The target is a HicB family antitoxin of a type II toxin-antitoxin system, from an unclassified Candidatus Omnitrophota organism, possibly a single domain of the protein: MKPENLVRLTVQFLQEGDTIVAYCPSLDLSAQGASLEDAKKAFQETFELFIEELNKAGKLEDVLEECGWRKAEMPNTKNGSPRWMPPRYIGNLEEEFSIPV

The starting binder is a nanobody (VHH) of 124 residues: QVQLVESGGGLVQAGGSLTLSCVASGRAQVLNGLGWFRQAPGKEREFVAAIRKLGGSTNYADSVKGRFTISRDDAKNTVYLQMNSLKPEETAVYYCAAGLMPLRYGLPSDVDYWGQGTQVTVSS

In silico complex, binder last:
Amino acid sequence: MKPENLVRLTVQFLQEGDTIVAYCPSLDLSAQGASLEDAKKAFQETFELFIEELNKAGKLEDVLEECGWRKAEMPNTKNGSPRWMPPRYIGNLEEEFSIPV
Amino acid sequence: QVQLVESGGGLVQAGGSLTLSCVASGRAQVLNGLGWFRQAPGKEREFVAAIRKLGGSTNYADSVKGRFTISRDDAKNTVYLQMNSLKPEETAVYYCAAGLMPLRYGLPSDVDYWGQGTQVTVSS
């Protein structure tokens, strides 16, 4: 059964020692795995549990707002489910920057 | 569900050191902040220290900066509080605290899960 409010999220993958970290900036949420595939699976599982725990705590909407999400101005579900939109991902930059040593 | 179990409390003389530990179990992967609060008799529970899951950034109450160090071991789902140069006024029950979000503001209302507490007593 599909959720009523599907959203598109960006997940970044970072090497941290022998571990791959999956990081979602729009939720400040991370998970880890020993491989890219393990990190992807861990992130999906962590996301589902994280949303569930936030909802059970009554904190879901407050946390989404704190992370920059906005509620949709137009209704897009008939069952009254809120439509939350994450910050729009528009790109990334890779350039050389210096740091003091 | 998340459970937090503290250990390492006890009696120590002023100027002494103590290390607290807290093991997180259950759905611990959902936690993005871990930290410590304390409550002296007759006072409100107050923030001591917190550590963010990603990047490991830390924040401390002004009263403990430079003397206390928070750290974590992700493999063991454990957070530590190293307490040095302890003062008698730091006698309190110390509570492990965890949040679904990082504990950035040091407010008890930011905490989603609490441990049972461990007594720390600092004698003069």
């Amino acid at each position: 059964m599909k959720p009523e409010n599907l959203v598109r999220l960006t997940v970044q993958f970072l090497q941290e020692g022998d571990t791959i970290v999956a990081y979602c900036p729009s939720l400040d949420l991370s998970a880890q795995g020993a491989s890219l595939e393990d990190a992807k699976k861990a992130f999906q599982e962590t996301f589902e549990l994280f949303i569930e725990e936030l909802n059970k705590a009554g904190k879901l909407e407050d946390v989404l707002e704190e992370c920059g999400w906005r509620k949709a101005e137009m209704p897009n579900t008939k069952n009254g489910s809120p439509r939350w939109m994450p910050p729009r991902y528009i790109g990334n930059l890779e350039e050389e920057f210096s740091i003091p040593v | 569900q998340v459970q937090l179990v503290e250990s390492g409390g006890g009696l120590v003389q002023a100027g002494g050191s103590l290390t607290l530990s807290c093991v997180a179990s259950g759905r611990a992967q959902v936690l993005n902040g871990l930290g410590w609060f304390r409550q002296a008799p007759g006072k409100e529970r107050e923030f001591v220290a917190a550590i963010r899951k990603l990047g490991g950034s830390t924040n401390y109450a002004d009263s403990v900066k430079g003397r206390f160090t928070i750290s974590r071991d992700d493999a063991k789902n454990t957070v530590y509080l190293q307490m040095n140069s302890l003062k008698p006024e730091e006698t309190a029950v110390y509570y492990c605290a965890a949040g679904l979000m990082p504990l950035r503001y040091g407010l008890p209302s930011d905490v989603d899960y609490w441990g049972q507490g461990t007594q720390v007593t600092v004698s003069s």

Both chains are numbered sequentially, without an antibody numbering scheme. The site has a helical part and a strand part. On the target's helices, hydrophobic L49, F50, L54 and V63 lie among charged E52, E53, K56 and K59, and the binder meets them with CDR1 and CDR3. The target's strands offer Y23, D28 and S30, mainly to CDR2. All structures and effects on binding described here are computed, and none is measured. Each mutant is made from the best design so far, the incumbent, and compared with it.

The mutant carrying L100->T and Y113->N, both in CDR3, has lower predicted affinity. In the incumbent, the binder's L100 rests against the target's F50, E53 and L54, while Y113 hydrogen bonds to the target's E53. The mutant cannot be placed reliably on the target. Both replacements are smaller and more polar, so they may cover the hydrophobic patch less well and fall short of the glutamate. Neither is kept.

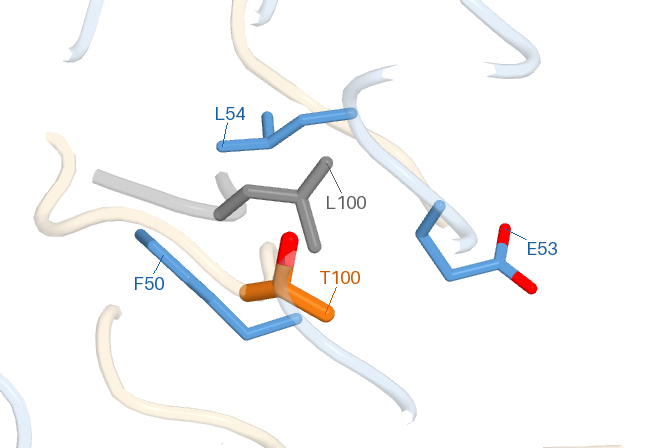
L100->T beside target F50, E53 and L54, with the old side chain gray, the new one orange and the target's residues blue. Throughout, dashed lines are the polar contacts of just the one model drawn; only those that persist from model to model count as bonds in the text.

Combining K53->L and L54->F in CDR2 with L107->R in CDR3 is expected to hurt. The binder's K53 hydrogen bonds to the backbone of target S30, its L54 lies against target Y23, and L107 has no lasting contact. A leucine side chain cannot donate the lysine's hydrogen bond, which may be one cost, but the mutant's position is too uncertain to separate the three effects.

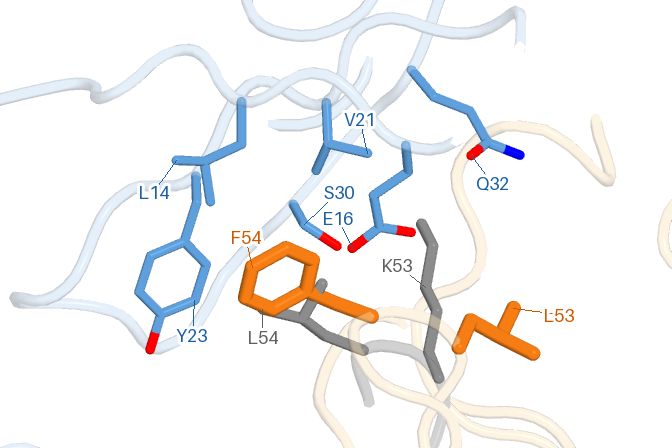
L54->F and K53->L with target L14, E16, V21, Y23, S30 and Q32.

With R27->K in CDR1 and V111->I in CDR3, the nanobody is expected to be a weaker binder. Its R27 lies along target L49 and E53 and forms salt bridges with E52 and E53, despite the like charge of target K56 nearby. V111 has no regular partner. Lysine keeps the charge but lacks the broad guanidinium group, and may span two carboxylates less easily. No dependable model of the complex is available to confirm this.

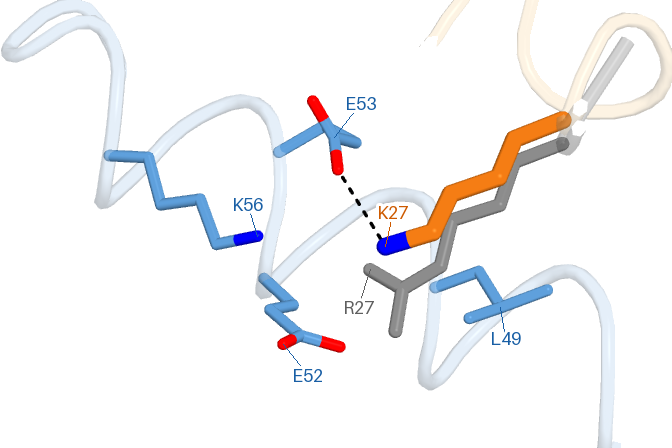
R27->K with target L49, E52, E53 and K56.

R52->K in CDR2 and Y105->R in CDR3 together give higher predicted affinity. The binder's K52 forms a salt bridge with target D28, as the arginine did. Y105 only grazed target E66, and R105 makes no persistent contact. These contacts do not explain the gain. The mutant becomes the incumbent, and both substitutions are carried forward.

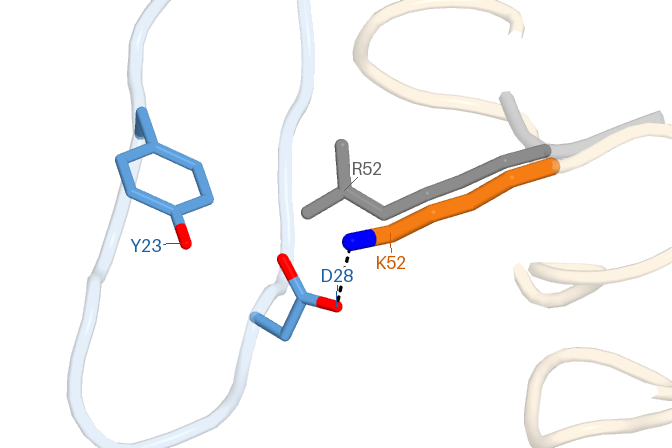
R52->K with target Y23 and D28.

Predicted affinity is much lower with D110->E and Y113->L in CDR3. The binder's D110 is only marginally in contact with target K59, and glutamate keeps its charge while lengthening it. Leucine at 113 removes the hydroxyl able to hydrogen bond with target E53. That is the more obvious chemical loss, although the mutant has no trustworthy placement and either substitution could be responsible.

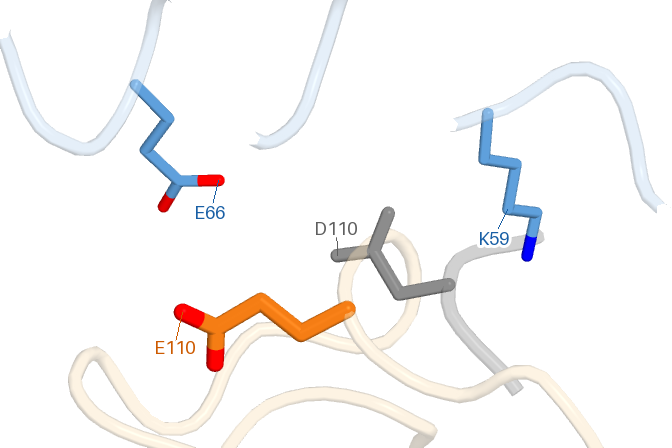
D110->E with target K59 and E66.

The pair R27->L and D110->N is expected to hurt considerably. Both substitutions remove a charge from the binder. Leucine might still lie against target L49, but it cannot form the arginine's salt bridges with E52 and E53, and asparagine gives up an acid at the fringe of target K59. The modelled complex is unreliable, so lost charge pairing remains an inference.

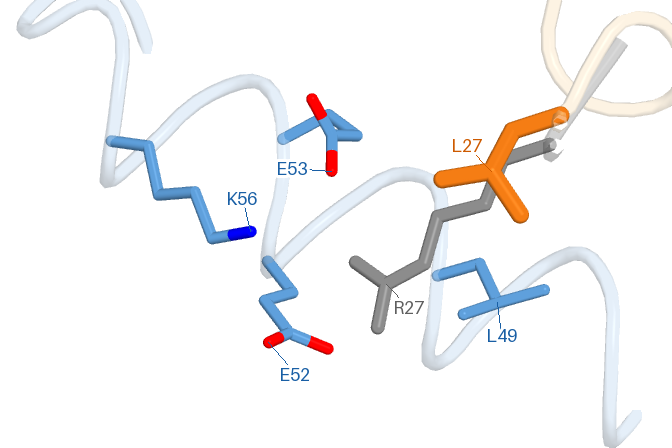
R27->L with target L49, E52, E53 and K56.

L54->F in CDR2 and L100->F in CDR3 yield what is expected to be a much stronger binder. Where the binder's L54 met only target Y23, F54 spreads over L14, V21, Y23 and S30 on the strands. In the incumbent L100 contacts target E53 and L54, whereas F100 also reaches F50, A57 and K59. The binder's M101 gains contact with target C67, and Y113 loses its hydrogen bond to E53.

The larger, flat rings appear to cover nonpolar surface that the leucines left open, though their separate shares are unknown. L54->F also appeared in the unsuccessful mutant with K53->L and L107->R, so it does not guarantee a predicted gain. Both phenylalanines enter the new incumbent.

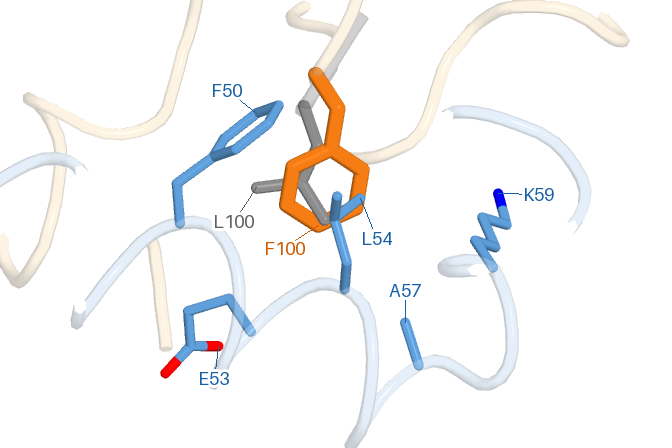
L100->F with target F50, E53, L54, A57 and K59.

A mutant with R27->H and V30->L in CDR1 and M101->Y in CDR3 has far lower predicted affinity. In the incumbent, the binder's V30 sits against target L49, F50 and E53, and M101 against V63, E66 and C67. Larger side chains may crowd these places, while histidine, short and mostly neutral, is unlikely to sustain the salt bridges of R27. No binding arrangement is well enough defined to distinguish these possibilities.

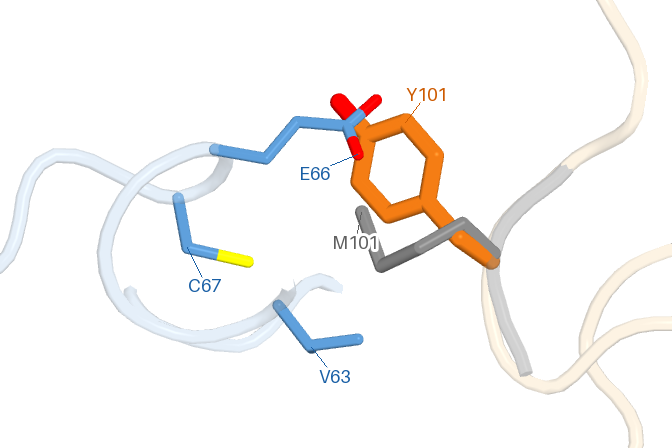
M101->Y, with the mutant laid onto the earlier design's pose, beside target V63, E66 and C67.

Introducing K52->R, K53->R and F100->L is expected to give a much weaker binder. R52 keeps the salt bridge with target D28 and adds a hydrogen bond to Y23. R53, however, merely brushes target S30, and L100 retains F50, E53 and L54 but no longer reaches A57 or K59. The binder's Q29 also parts from target T46, and M101 from E66. These losses apparently outweigh the added bond.

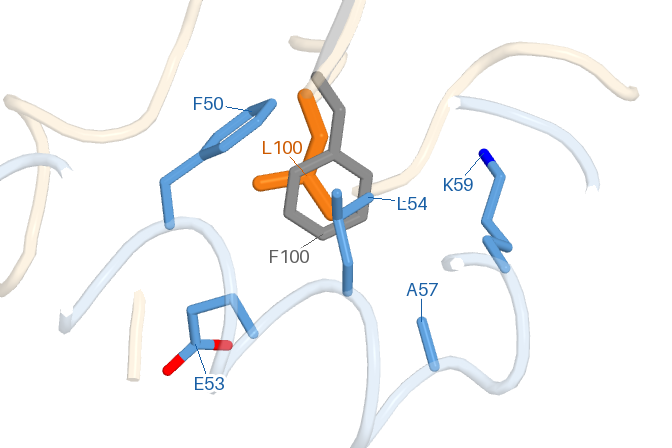
F100->L with target F50, E53, L54, A57 and K59.

K53->R, F54->L and F100->M together lower predicted affinity sharply. The mutant gives up both of the binder's new rings, along with the lysine that bonds to the backbone of target S30, and its location on the target is uncertain. Methionine is hydrophobic but narrow and flexible, so it probably covers the helical patch less fully than phenylalanine.

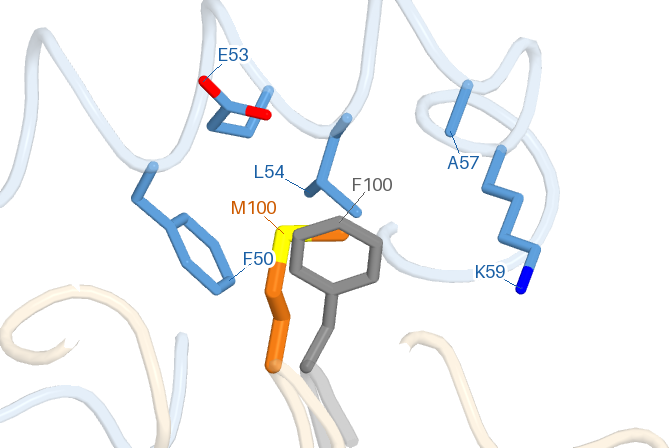
F100->M with target F50, E53, L54, A57 and K59.

The aromatic substitutions Q29->W, F100->Y and D112->Y are expected to hurt greatly. The binder's Q29 lies against target T46 and L49, and D112 forms a salt bridge with target K59. Tryptophan adds considerable bulk, Y100 brings a hydroxyl to a largely nonpolar patch, and Y112 removes the charge. Any of these could be at fault, and the mutant is not modelled clearly enough to say which.

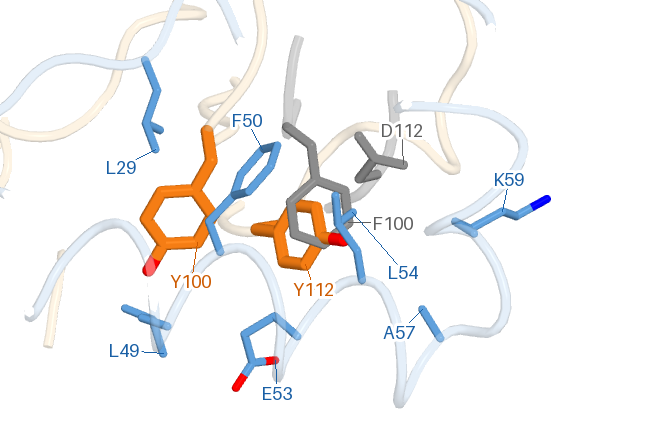
F100->Y and D112->Y with target L29, L49, F50, E53, L54, A57 and K59.

Predicted affinity is far lower for R27->T with V111->L, and no credible bound structure emerges. The binder's V111 makes only slight contact with target K59, whereas threonine at 27 has neither the length nor the charge to pair with target E52 and E53. Lysine, leucine, histidine and threonine have now each featured there in a losing mutant. This suggests a preference for arginine, although none was tested alone.

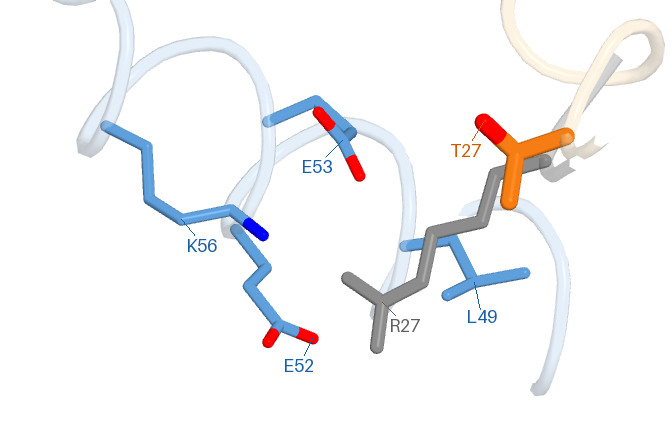
R27->T with target L49, E52, E53 and K56.

L31->V in CDR1, joined by K53->R and F100->L, is expected to make a much weaker binder. Neither residue at binder position 31 engages the target consistently. R53 loses the backbone hydrogen bond to target S30, L100 falls short of A57 and K59, and M101 leaves E66. The binder's Y113 recovers its hydrogen bond to target E53, which evidently does not compensate.

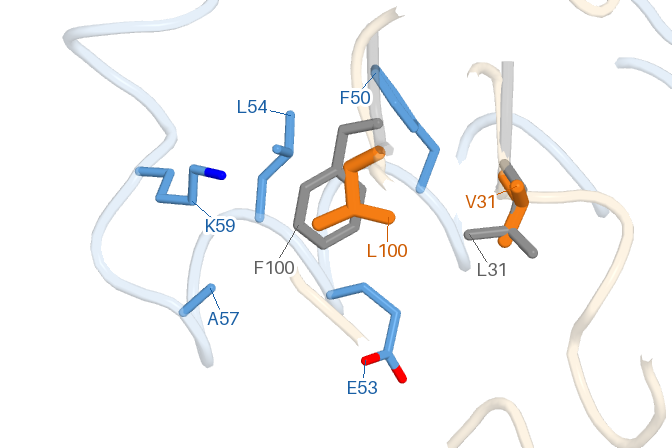
F100->L and L31->V with target F50, E53, L54, A57 and K59.

Together, K53->H, D112->F and Y113->L are expected to hurt substantially. Histidine may be too short to reach the backbone of target S30, and phenylalanine cannot replace the salt bridge from the binder's D112 to target K59. Y113 has little contact with target E53 in this incumbent, so the other two are the likelier causes, but the mutant's placement is too doubtful to tell.

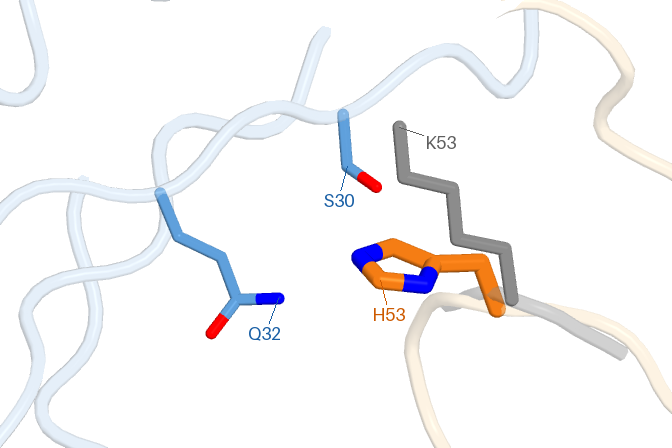
K53->H with target S30 and Q32.

For K52->R in CDR2 with G99->A and R104->K in CDR3, predicted affinity is higher. The binder's R52 keeps the salt bridge to target D28 and adds a hydrogen bond to Y23, this time with K53 and F100 intact. Positions 99 and 104 make no sustained contact before or after, although alanine might stiffen the loop. The added bond may contribute, but an earlier gain included the opposite change at 52, so arginine cannot be credited alone. All three substitutions pass into the new incumbent.

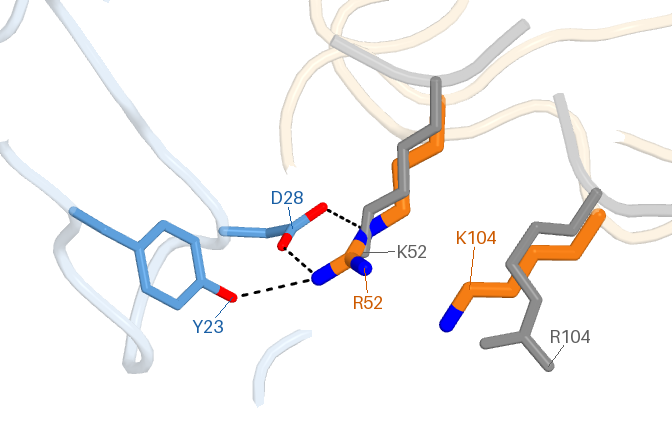
K52->R and R104->K with target Y23 and D28.

Applied to this incumbent, L31->V, K53->R and F100->L give much lower predicted affinity. As before, V31 stays out of regular contact, R53 only skims target S30, and L100 misses target A57 and K59. The binder's Y113 regains its bond to target E53, but V30 loses contact with that residue and M101 with E66. The recurring pattern implicates K53->R and F100->L without separating them.

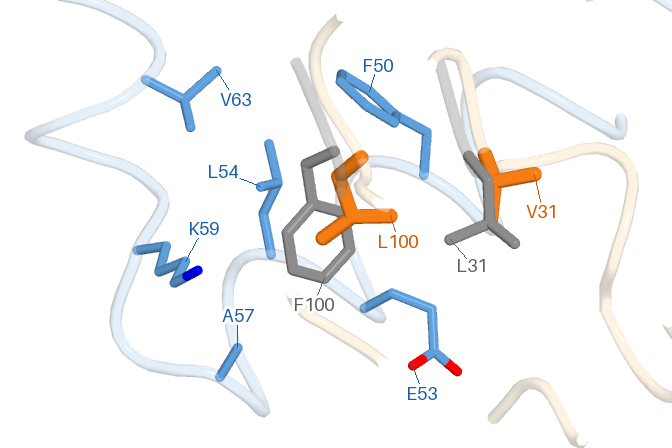
F100->L and L31->V with target F50, E53, L54, A57, K59 and V63.

The best design overall differs from the start by L54->F, G99->A, L100->F, R104->K and Y105->R, with position 52 back at arginine. It has a confidently modelled interface and much higher predicted affinity than the starting nanobody. Its sequence is: QVQLVESGGGLVQAGGSLTLSCVASGRAQVLNGLGWFRQAPGKEREFVAAIRKFGGSTNYADSVKGRFTISRDDAKNTVYLQMNSLKPEETAVYYCAAAFMPLKRGLPSDVDYWGQGTQVTVSS

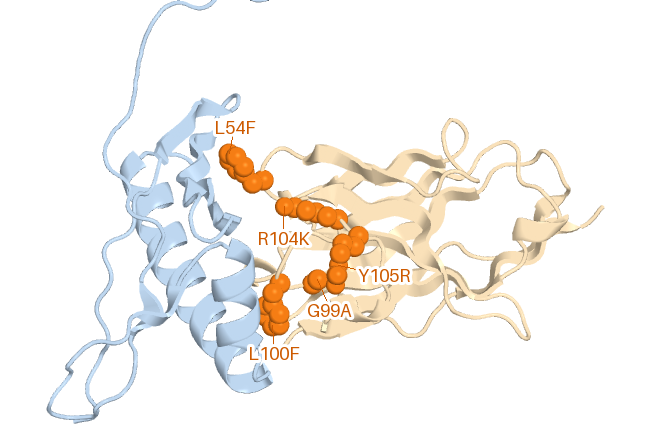
The whole final complex, with the target pale blue, the binder pale orange and the side chains that differ from the start as orange spheres.

Against this target, the predictions favor a phenylalanine on each part of the site: binder F54 over target L14, V21, Y23 and S30, and binder F100 over target F50, E53, L54, A57 and K59. Around the helical patch, the favored design keeps moderately sized side chains, with Q29 and V30 against target L49 and M101 against V63, E66 and C67.

Charged side chains complete the interface. The predictions favor arginine at binder position 27 for target E52 and E53, lysine at 53 for the backbone of S30, and aspartate at 112 for K59. Position 52 pairs with target D28 as either lysine or arginine, with arginine also reaching Y23.

The changes to avoid, by these predictions, are shrinking the phenylalanines, neutralizing R27 or D112, and assuming that lysine and arginine are interchangeable at 27 or 53. Extra aromatic bulk at 29, 101 or 112 finds no support either. Because every mutant combines substitutions, each of these preferences is an inference from combinations.